A binder for the CpXC domain-containing protein from Chloroflexota faces a mixed chemical problem. The site sets aromatic and aliphatic side chains right beside acidic and basic ones, spread over strands, loops and helices, so a nanobody has to cover greasy surface while accommodating charges of both signs.

The target sequence is: MIRVTCFRCRRRFELDPVWVGVELQRQRSRGKSPRHFQAHCPACRAINKISVDEMRKDLEAVSEAIAAALAQQEGAEPAPDSPQPSTAS

The starting nanobody is: QVQLVESGGGSVQAGGSLRLSCAASGYTLRFLVMGWFRQAPGKEREGVAALRSNGRPTYYADSVKGRFTVSLDNAKNTVYLQMNSLKPEDTALYYCAASHYSVSEFYDPSVYQYWGQGTQVTVSA

The two are predicted to dock like this:
Amino acid sequence: MIRVTCFRCRRRFELDPVWVGVELQRQRSRGKSPRHFQAHCPACRAINKISVDEMRKDLEAVSEAIAAALAQQEGAEPAPDSPQPSTAS
Amino acid sequence: QVQLVESGGGSVQAGGSLRLSCAASGYTLRFLVMGWFRQAPGKEREGVAALRSNGRPTYYADSVKGRFTVSLDNAKNTVYLQMNSLKPEDTALYYCAASHYSVSEFYDPSVYQYWGQGTQVTVSA
């Protein structure tokens, strides 16, 4: 688990490194190169920026699980940069 | 994009059983915590049961311990609440909730990101 202490309210919360890895890969497939992962504090909603480099060991430790999760989502996820239906209402 | 849909509510006599289901759909469904909440008329929403994504229960309200069991089927992205020995005071609208984040306050509704529409449970004496 990746542990975060909110910079604003000091609430402690955890991130799943597999979920972080999947979300980072989604951004890369959209042509982005994120240096930070943005996590909203569940208590105060402040955006906490966690360095991708600082999470590298955590992400590498679950790299096979990240790859498996991406493969499992392939049929349910829209293609990168594809239009998605939006709810106008 | 995440949608949670509850089912399995209904009316039952005291002492009966119901099994609630919460099916999750959408993109990036890796929740870290999932839980059940309930709200009776005129009362605040309260935590009933919660578990981590590994299927391990993390919380039961004292009023339901020994009677309710929360469980998870990861292959179906579905959380269950088995409710046994139901009492009239269990009557409420039951909500499923989930979050990509884990916090120590599993009972606190304000820390959950996604919510279902609720399913009514009515227990008659």
């Amino acid at each position: 688990m990746i542990r975060v202490t909110c910079f604003r309210c000091r609430r402690r919360f955890e991130l799943d490194p597999v979920w972080v890895g999947v979300e980072l890969q989604r951004q890369r497939s959209r042509g982005k190169s994120p240096r930070h992962f943005q996590a909203h504090c569940p208590a105060c909603r402040a955006i906490n920026k966690i360095s991708v480099d600082e999470m590298r060991k955590d992400l590498e430790a679950v790299s096979e699980a990240i790859a498996a999760a991406l493969a499992q989502q392939e049929g349910a996820e829209p293609a990168p940069d594809s239009p998605q239906p939006s709810t106008a209402s | 994009q995440v949608q949670l849909v509850e089912s399995g509510g209904g009316s039952v006599q005291a002492g009966g059983s119901l099994r609630l289901s919460c099916a999750a759909s959408g993109y990036t469904l890796r929740f870290l915590v999932m839980g059940w909440f309930r709200q009776a008329p005129g009362k605040e929403r309260e935590g009933v049961a919660a578990l981590r994504s590994n299927g391990r229960p993390t919380y039961y309200a004292d009023s339901v311990k020994g009677r309710f069991t929360v469980s998870l089927d990861n292959a179906k992205n579905t959380v269950y609440l088995q409710m046994n020995s139901l009492k009239p005071e269990d009557t409420a609208l039951y909500y499923c909730a989930a979050s990509h984040y884990s916090v120590s306050e599993f009972y606190d509704p304000s820390v959950y990101q996604y919510w279902g529409q609720g399913t009514q449970v009515t227990v008659s004496a």

Residues are numbered sequentially along each chain, not by an antibody scheme. All structures and binding changes here are predictions from a computational model, not experimental observations. Each mutant is compared with the parent sequence, meaning the best design up to that point, and every mutation is in the nanobody.

The first mutant, H100L, replaces a CDR3 histidine that rests against the target's W19. It is predicted to destabilize the complex. No reliable pose emerges, so the reason is uncertain, but leucine may be a poor substitute for a flat, polar ring beside tryptophan.

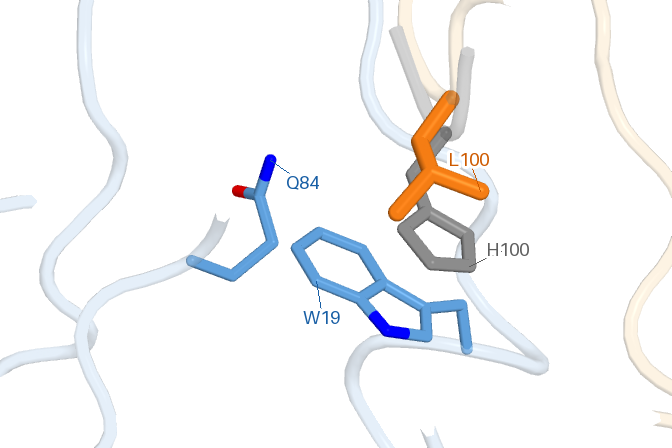
H100L near the target's W19 and Q84, with the old side chain in gray, the new one in orange and target residues in blue. Only one of the repeated predictions is pictured each time, with dashes for its possible hydrogen bonds; some don't hold up in repeat predictions, and the text doesn't count them.

R56G removes a CDR2 arginine that has no lasting contact with the target. The mutation is predicted to stabilize the complex greatly, and this mutant becomes the parent sequence. The glycine makes no steady contact either, though the nanobody's S110 gains a backbone hydrogen bond to the target's R45. Glycine might suit the loop's shape better, but the contacts do not explain so large a gain.

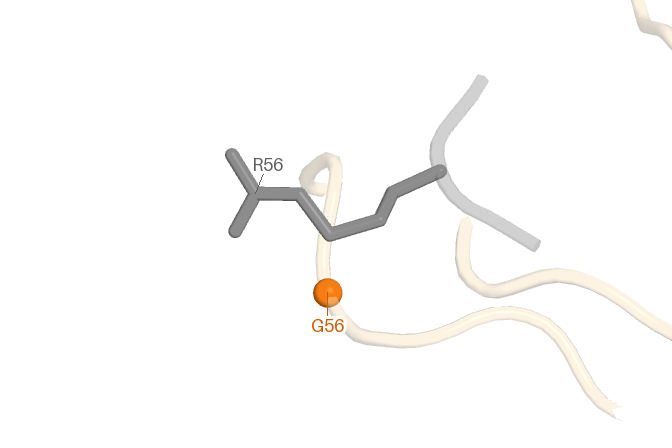
R56G, with the old binder laid onto the new pose and no target residue close enough to draw.

S102 in CDR3 forms a backbone-to-backbone hydrogen bond with the target's E14. Making it acidic with S102E is predicted to destabilize the complex severely. That bond survives, but the nanobody's L32, V103 and S110 lose their respective contacts with L15, P42 and R45. Repulsion between the neighboring glutamates is a likely cause.

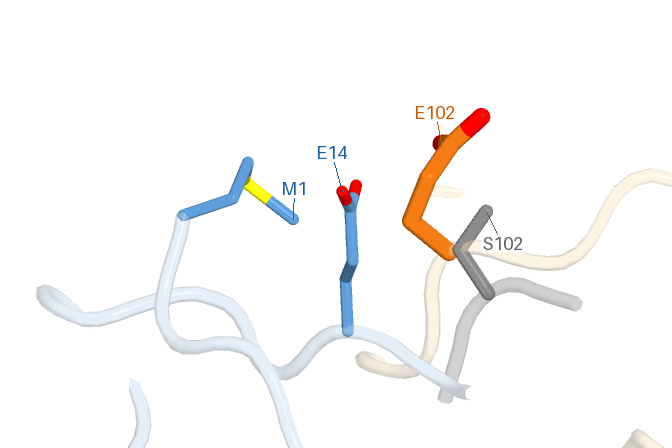
S102E with the target's M1 and E14.

In CDR1, Y27D swaps a tyrosine lying against the target's R26 for aspartate. The prediction is a strongly destabilized complex, and the model cannot settle on a pose. Aspartate could in principle pair with arginine, but the ring's broad surface may matter more, either at the interface or in shaping the loop.

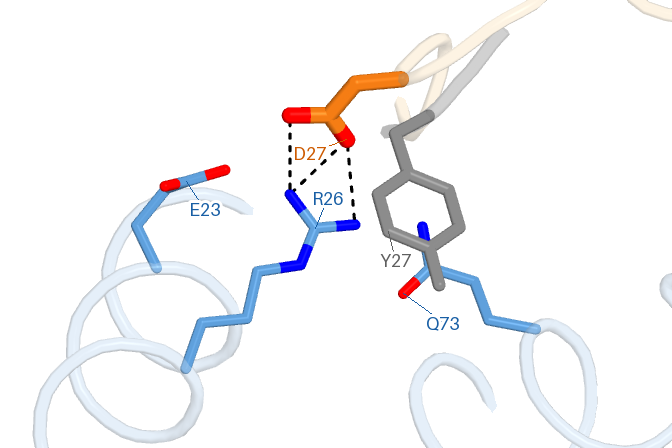
Y27D with the target's E23, R26 and Q73.

H100D puts an aspartate in place of the histidine on the target's W19. This is predicted to destabilize the complex sharply. Again there is no trustworthy pose to inspect. Losing the ring may hurt as it did with leucine, with the added cost of a charge beside a hydrophobic surface.

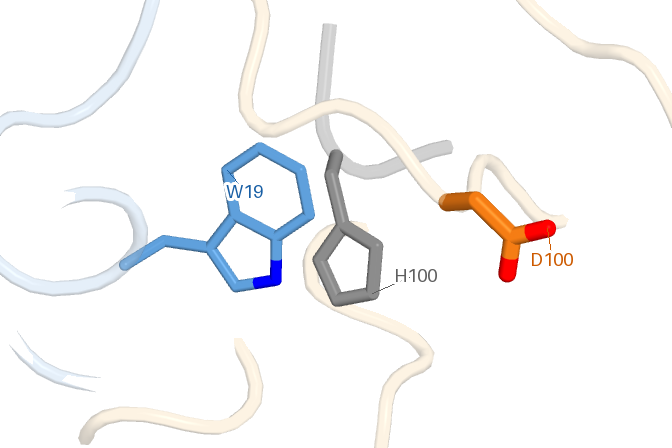
H100D with the target's W19.

V111, further along CDR3, sits against the target's P42. With V111K, a large destabilization is predicted. The lysine still reaches P42, but brings its positive charge close to the target's R11, which probably repels it. The pose shifts: the nanobody's Y27 and T28 lose contacts on the target's helix, while L29 meets W19 and H100 gains a backbone hydrogen bond with D16.

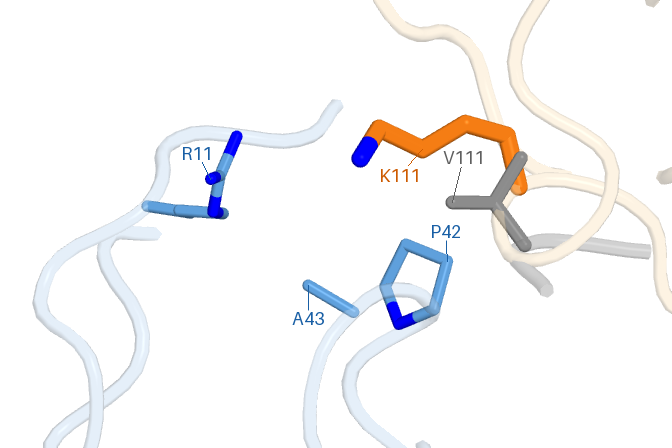
V111K with the target's R11, P42 and A43.

E105P replaces a CDR3 glutamate that lies along the target's R11 and forms a salt bridge with it. The complex is predicted to be less stable. Proline holds no steady contact, and the other contacts rearrange as they did with V111K. The lost charge pair is the simplest explanation, although proline also constrains the backbone.

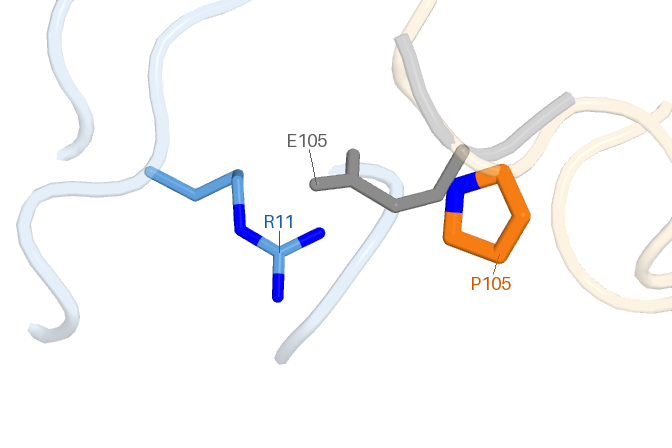
E105P with the target's R11.

V103A trims a CDR3 valine that touches the target's F13 and P42. It is predicted to stabilize the complex and is carried forward into the parent sequence. Alanine keeps only the F13 contact, and the pose moves. The nanobody's H100 gains a backbone hydrogen bond with D16, and S110 bonds to the backbone of P42, while T28 loses its hydrogen bonds to E23 and Q73, and R30 its salt bridge with D16. The smaller side chain may let CDR3 seat better, outweighing those losses in CDR1.

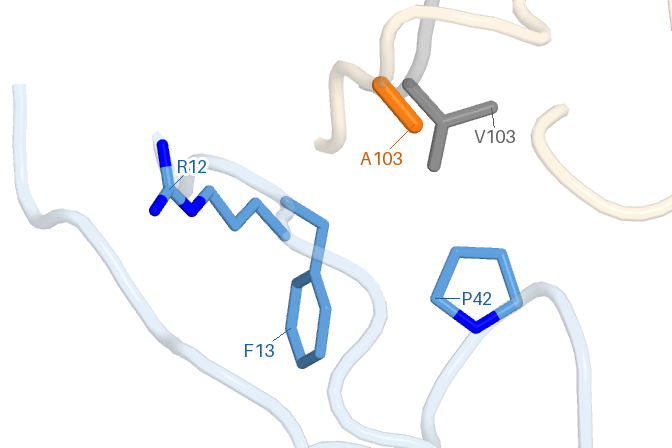
V103A with the target's R12, F13 and P42.

In this parent sequence, L29 of CDR1 leans on the target's W19. Enlarging it with L29F is predicted to destabilize the complex substantially. The phenylalanine lies against V22 and A69 instead, and the pose shifts. The rigid ring seems unable to take leucine's place beside the tryptophan.

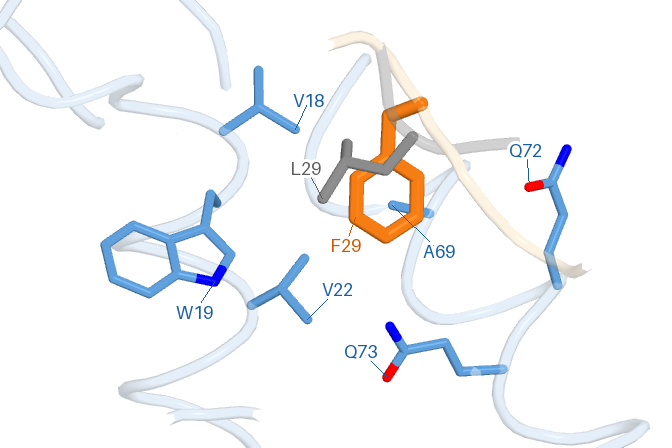
L29F with the target's V18, W19, V22, A69, Q72 and Q73.

S102R puts a positive charge on the residue whose backbone pairs with the target's E14. Predicted stability is essentially unchanged, so the parent sequence keeps serine. Arginine preserves the backbone bond and adds both packing and a salt bridge with E14. Those gains may be offset by the cost of ordering and desolvating a long side chain, or be muted because the nanobody's R52 already pairs with E14 in the starting design.

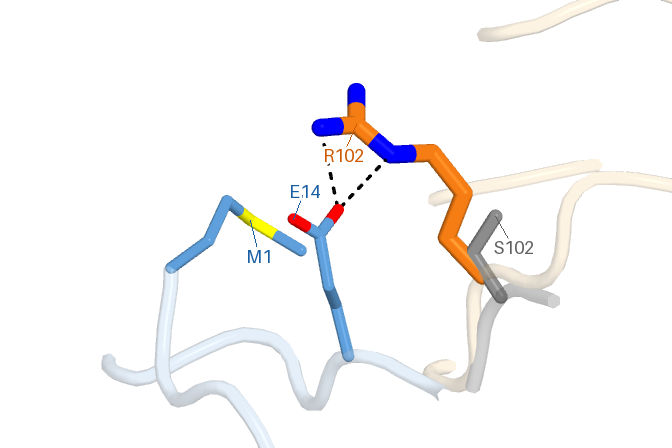
S102R with the target's M1 and E14.

L29V shortens the leucine that touches the target's W19. The model predicts that this destabilizes the complex. Valine contacts V18, W19 and V22, but in a shifted pose. The loop may have to move to bring a shorter, branched side chain onto the helix, so touching more residues need not mean fitting better.

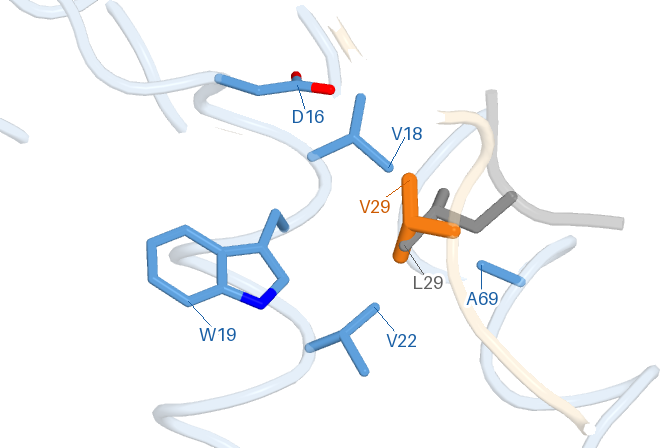
L29V with the target's D16, V18, W19, V22 and A69.

H100P alters a histidine that now both contacts the target's W19 and shares a backbone hydrogen bond with D16. A heavily destabilized complex is predicted, with no dependable pose. Proline lacks both the aromatic ring and a backbone NH, and either loss could matter. Together with the leucine and aspartate mutants, this suggests a need for histidine's particular shape and chemistry.

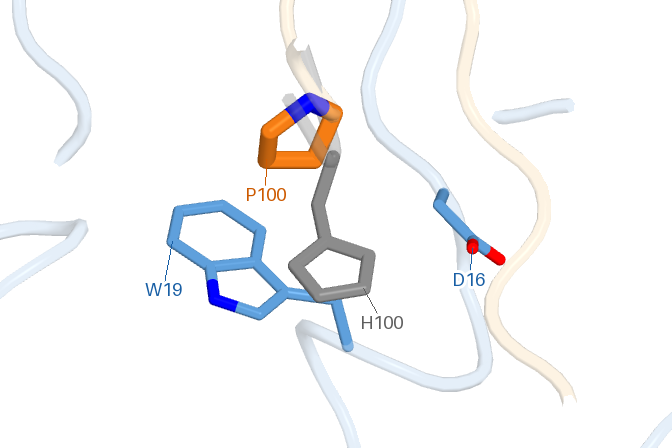
H100P with the target's D16 and W19.

L32 in CDR1 nestles against the target's M1. The polar replacement L32N is predicted to destabilize the complex by a wide margin. Asparagine only grazes M1, and its amide is probably a poor match for the greasy methionine side chain.

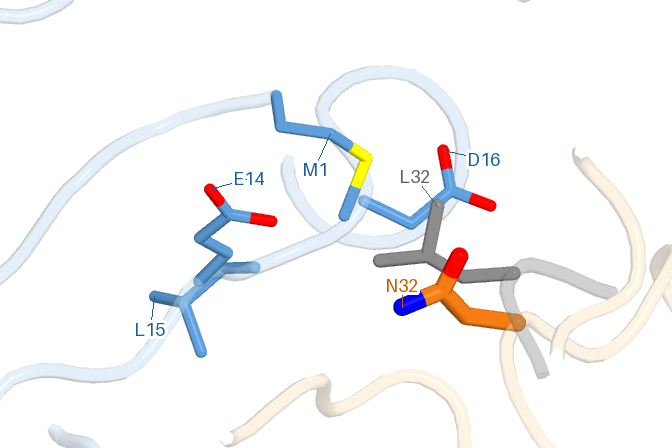
L32N with the target's M1, E14, L15 and D16.

S110G removes a CDR3 hydroxyl that hydrogen-bonds to the backbone of the target's P42. This mutant is predicted to stabilize the complex, and it takes over as the parent sequence. The pose adjusts, with glycine just brushing P42 and R45. No new bond accounts for the gain, though extra room or backbone freedom may help the loop settle.

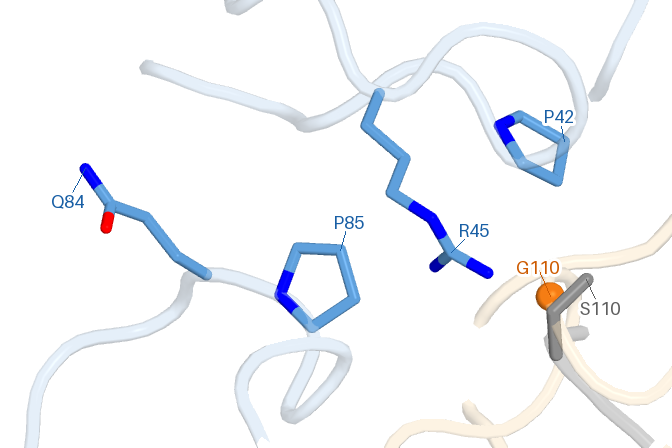
S110G with the target's P42, R45, Q84 and P85.

Y112S shrinks a CDR3 tyrosine that makes no persistent contact with the target. It is predicted to destabilize the complex markedly. Serine makes none either, yet the pose changes and the nanobody's A103 comes off the target's F13. The tyrosine plausibly supports CDR3 from within the nanobody.

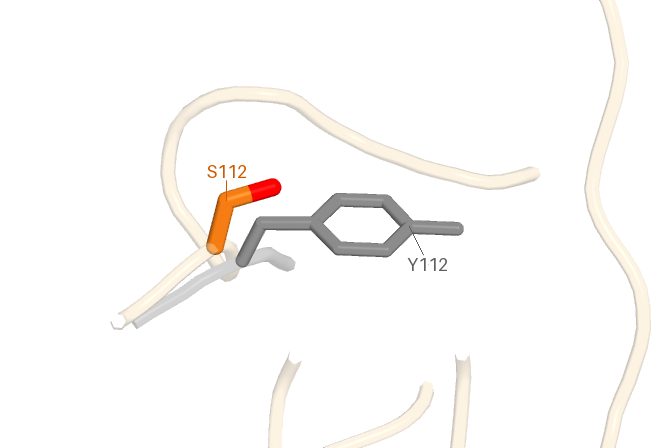
Y112S, with no target residue near enough to draw.

L29Y places a tyrosine where leucine now touches the target's W19 and V22. The result is a predicted destabilization. The tyrosine contacts V18, W19 and A69 but gives up V22, while the nanobody's Y27 picks up Q73. With phenylalanine and valine also faring worse, leucine's size and shape appear best suited to this patch among those tried.

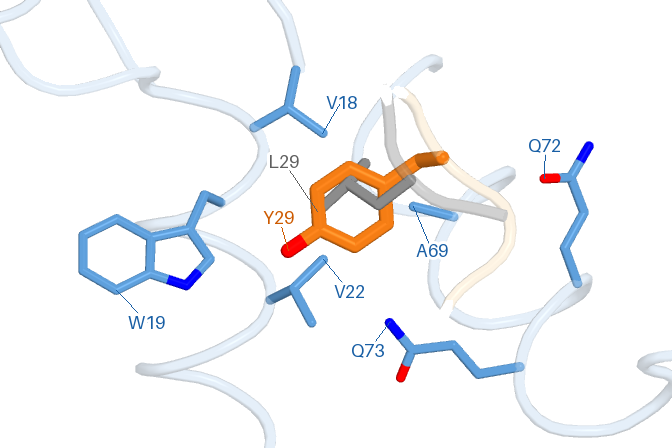
L29Y with the target's V18, W19, V22, A69, Q72 and Q73.

The best design overall combines R56G, V103A and S110G. It is predicted to form a far more stable complex than the starting nanobody, and its interface is modelled with confidence.

Its sequence is: QVQLVESGGGSVQAGGSLRLSCAASGYTLRFLVMGWFRQAPGKEREGVAALRSNGGPTYYADSVKGRFTVSLDNAKNTVYLQMNSLKPEDTALYYCAASHYSASEFYDPGVYQYWGQGTQVTVSA

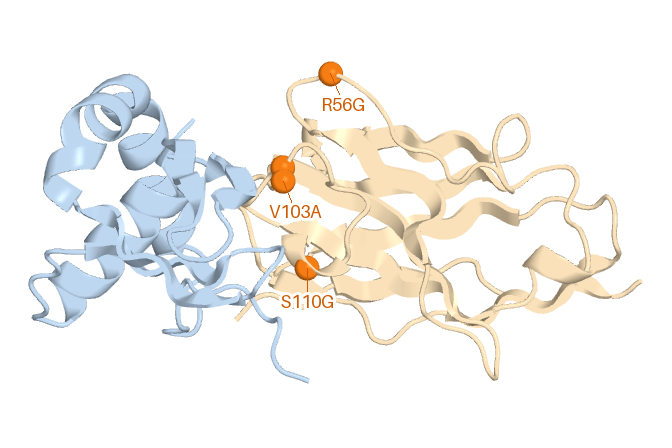
The final complex, with the target in pale blue, the binder in pale orange and the side chains that differ from the start as orange spheres.

For this target, the predictions favor a binder that surrounds W19 and pairs its backbone with the nearby E14 and D16. On the nanobody, L29, H100, Y101 and Q113 all meet W19, with leucine preferred at 29 and histidine at 100. Y101 also spans the target's F13, L15 and A39 and bonds to the backbone of H40, though it was never mutated. H100 and S102 supply the backbone bonds to D16 and E14. Around this core, the predictions favor hydrophobic L32 against M1, valine at 111 against P42, and acidic E105 opposite R11, while the untested R52 pairs with E14.

They also favor small residues at the nanobody's positions 56, 103 and 110, and keeping the tyrosines at 27 and 112, even though neither is among the final contacts. The changes they disfavor are a negative charge beside the target's E14, a positive charge beside its R11, a polar replacement for L32, an aromatic ring or shorter side chain at 29, and proline at 100 or 105.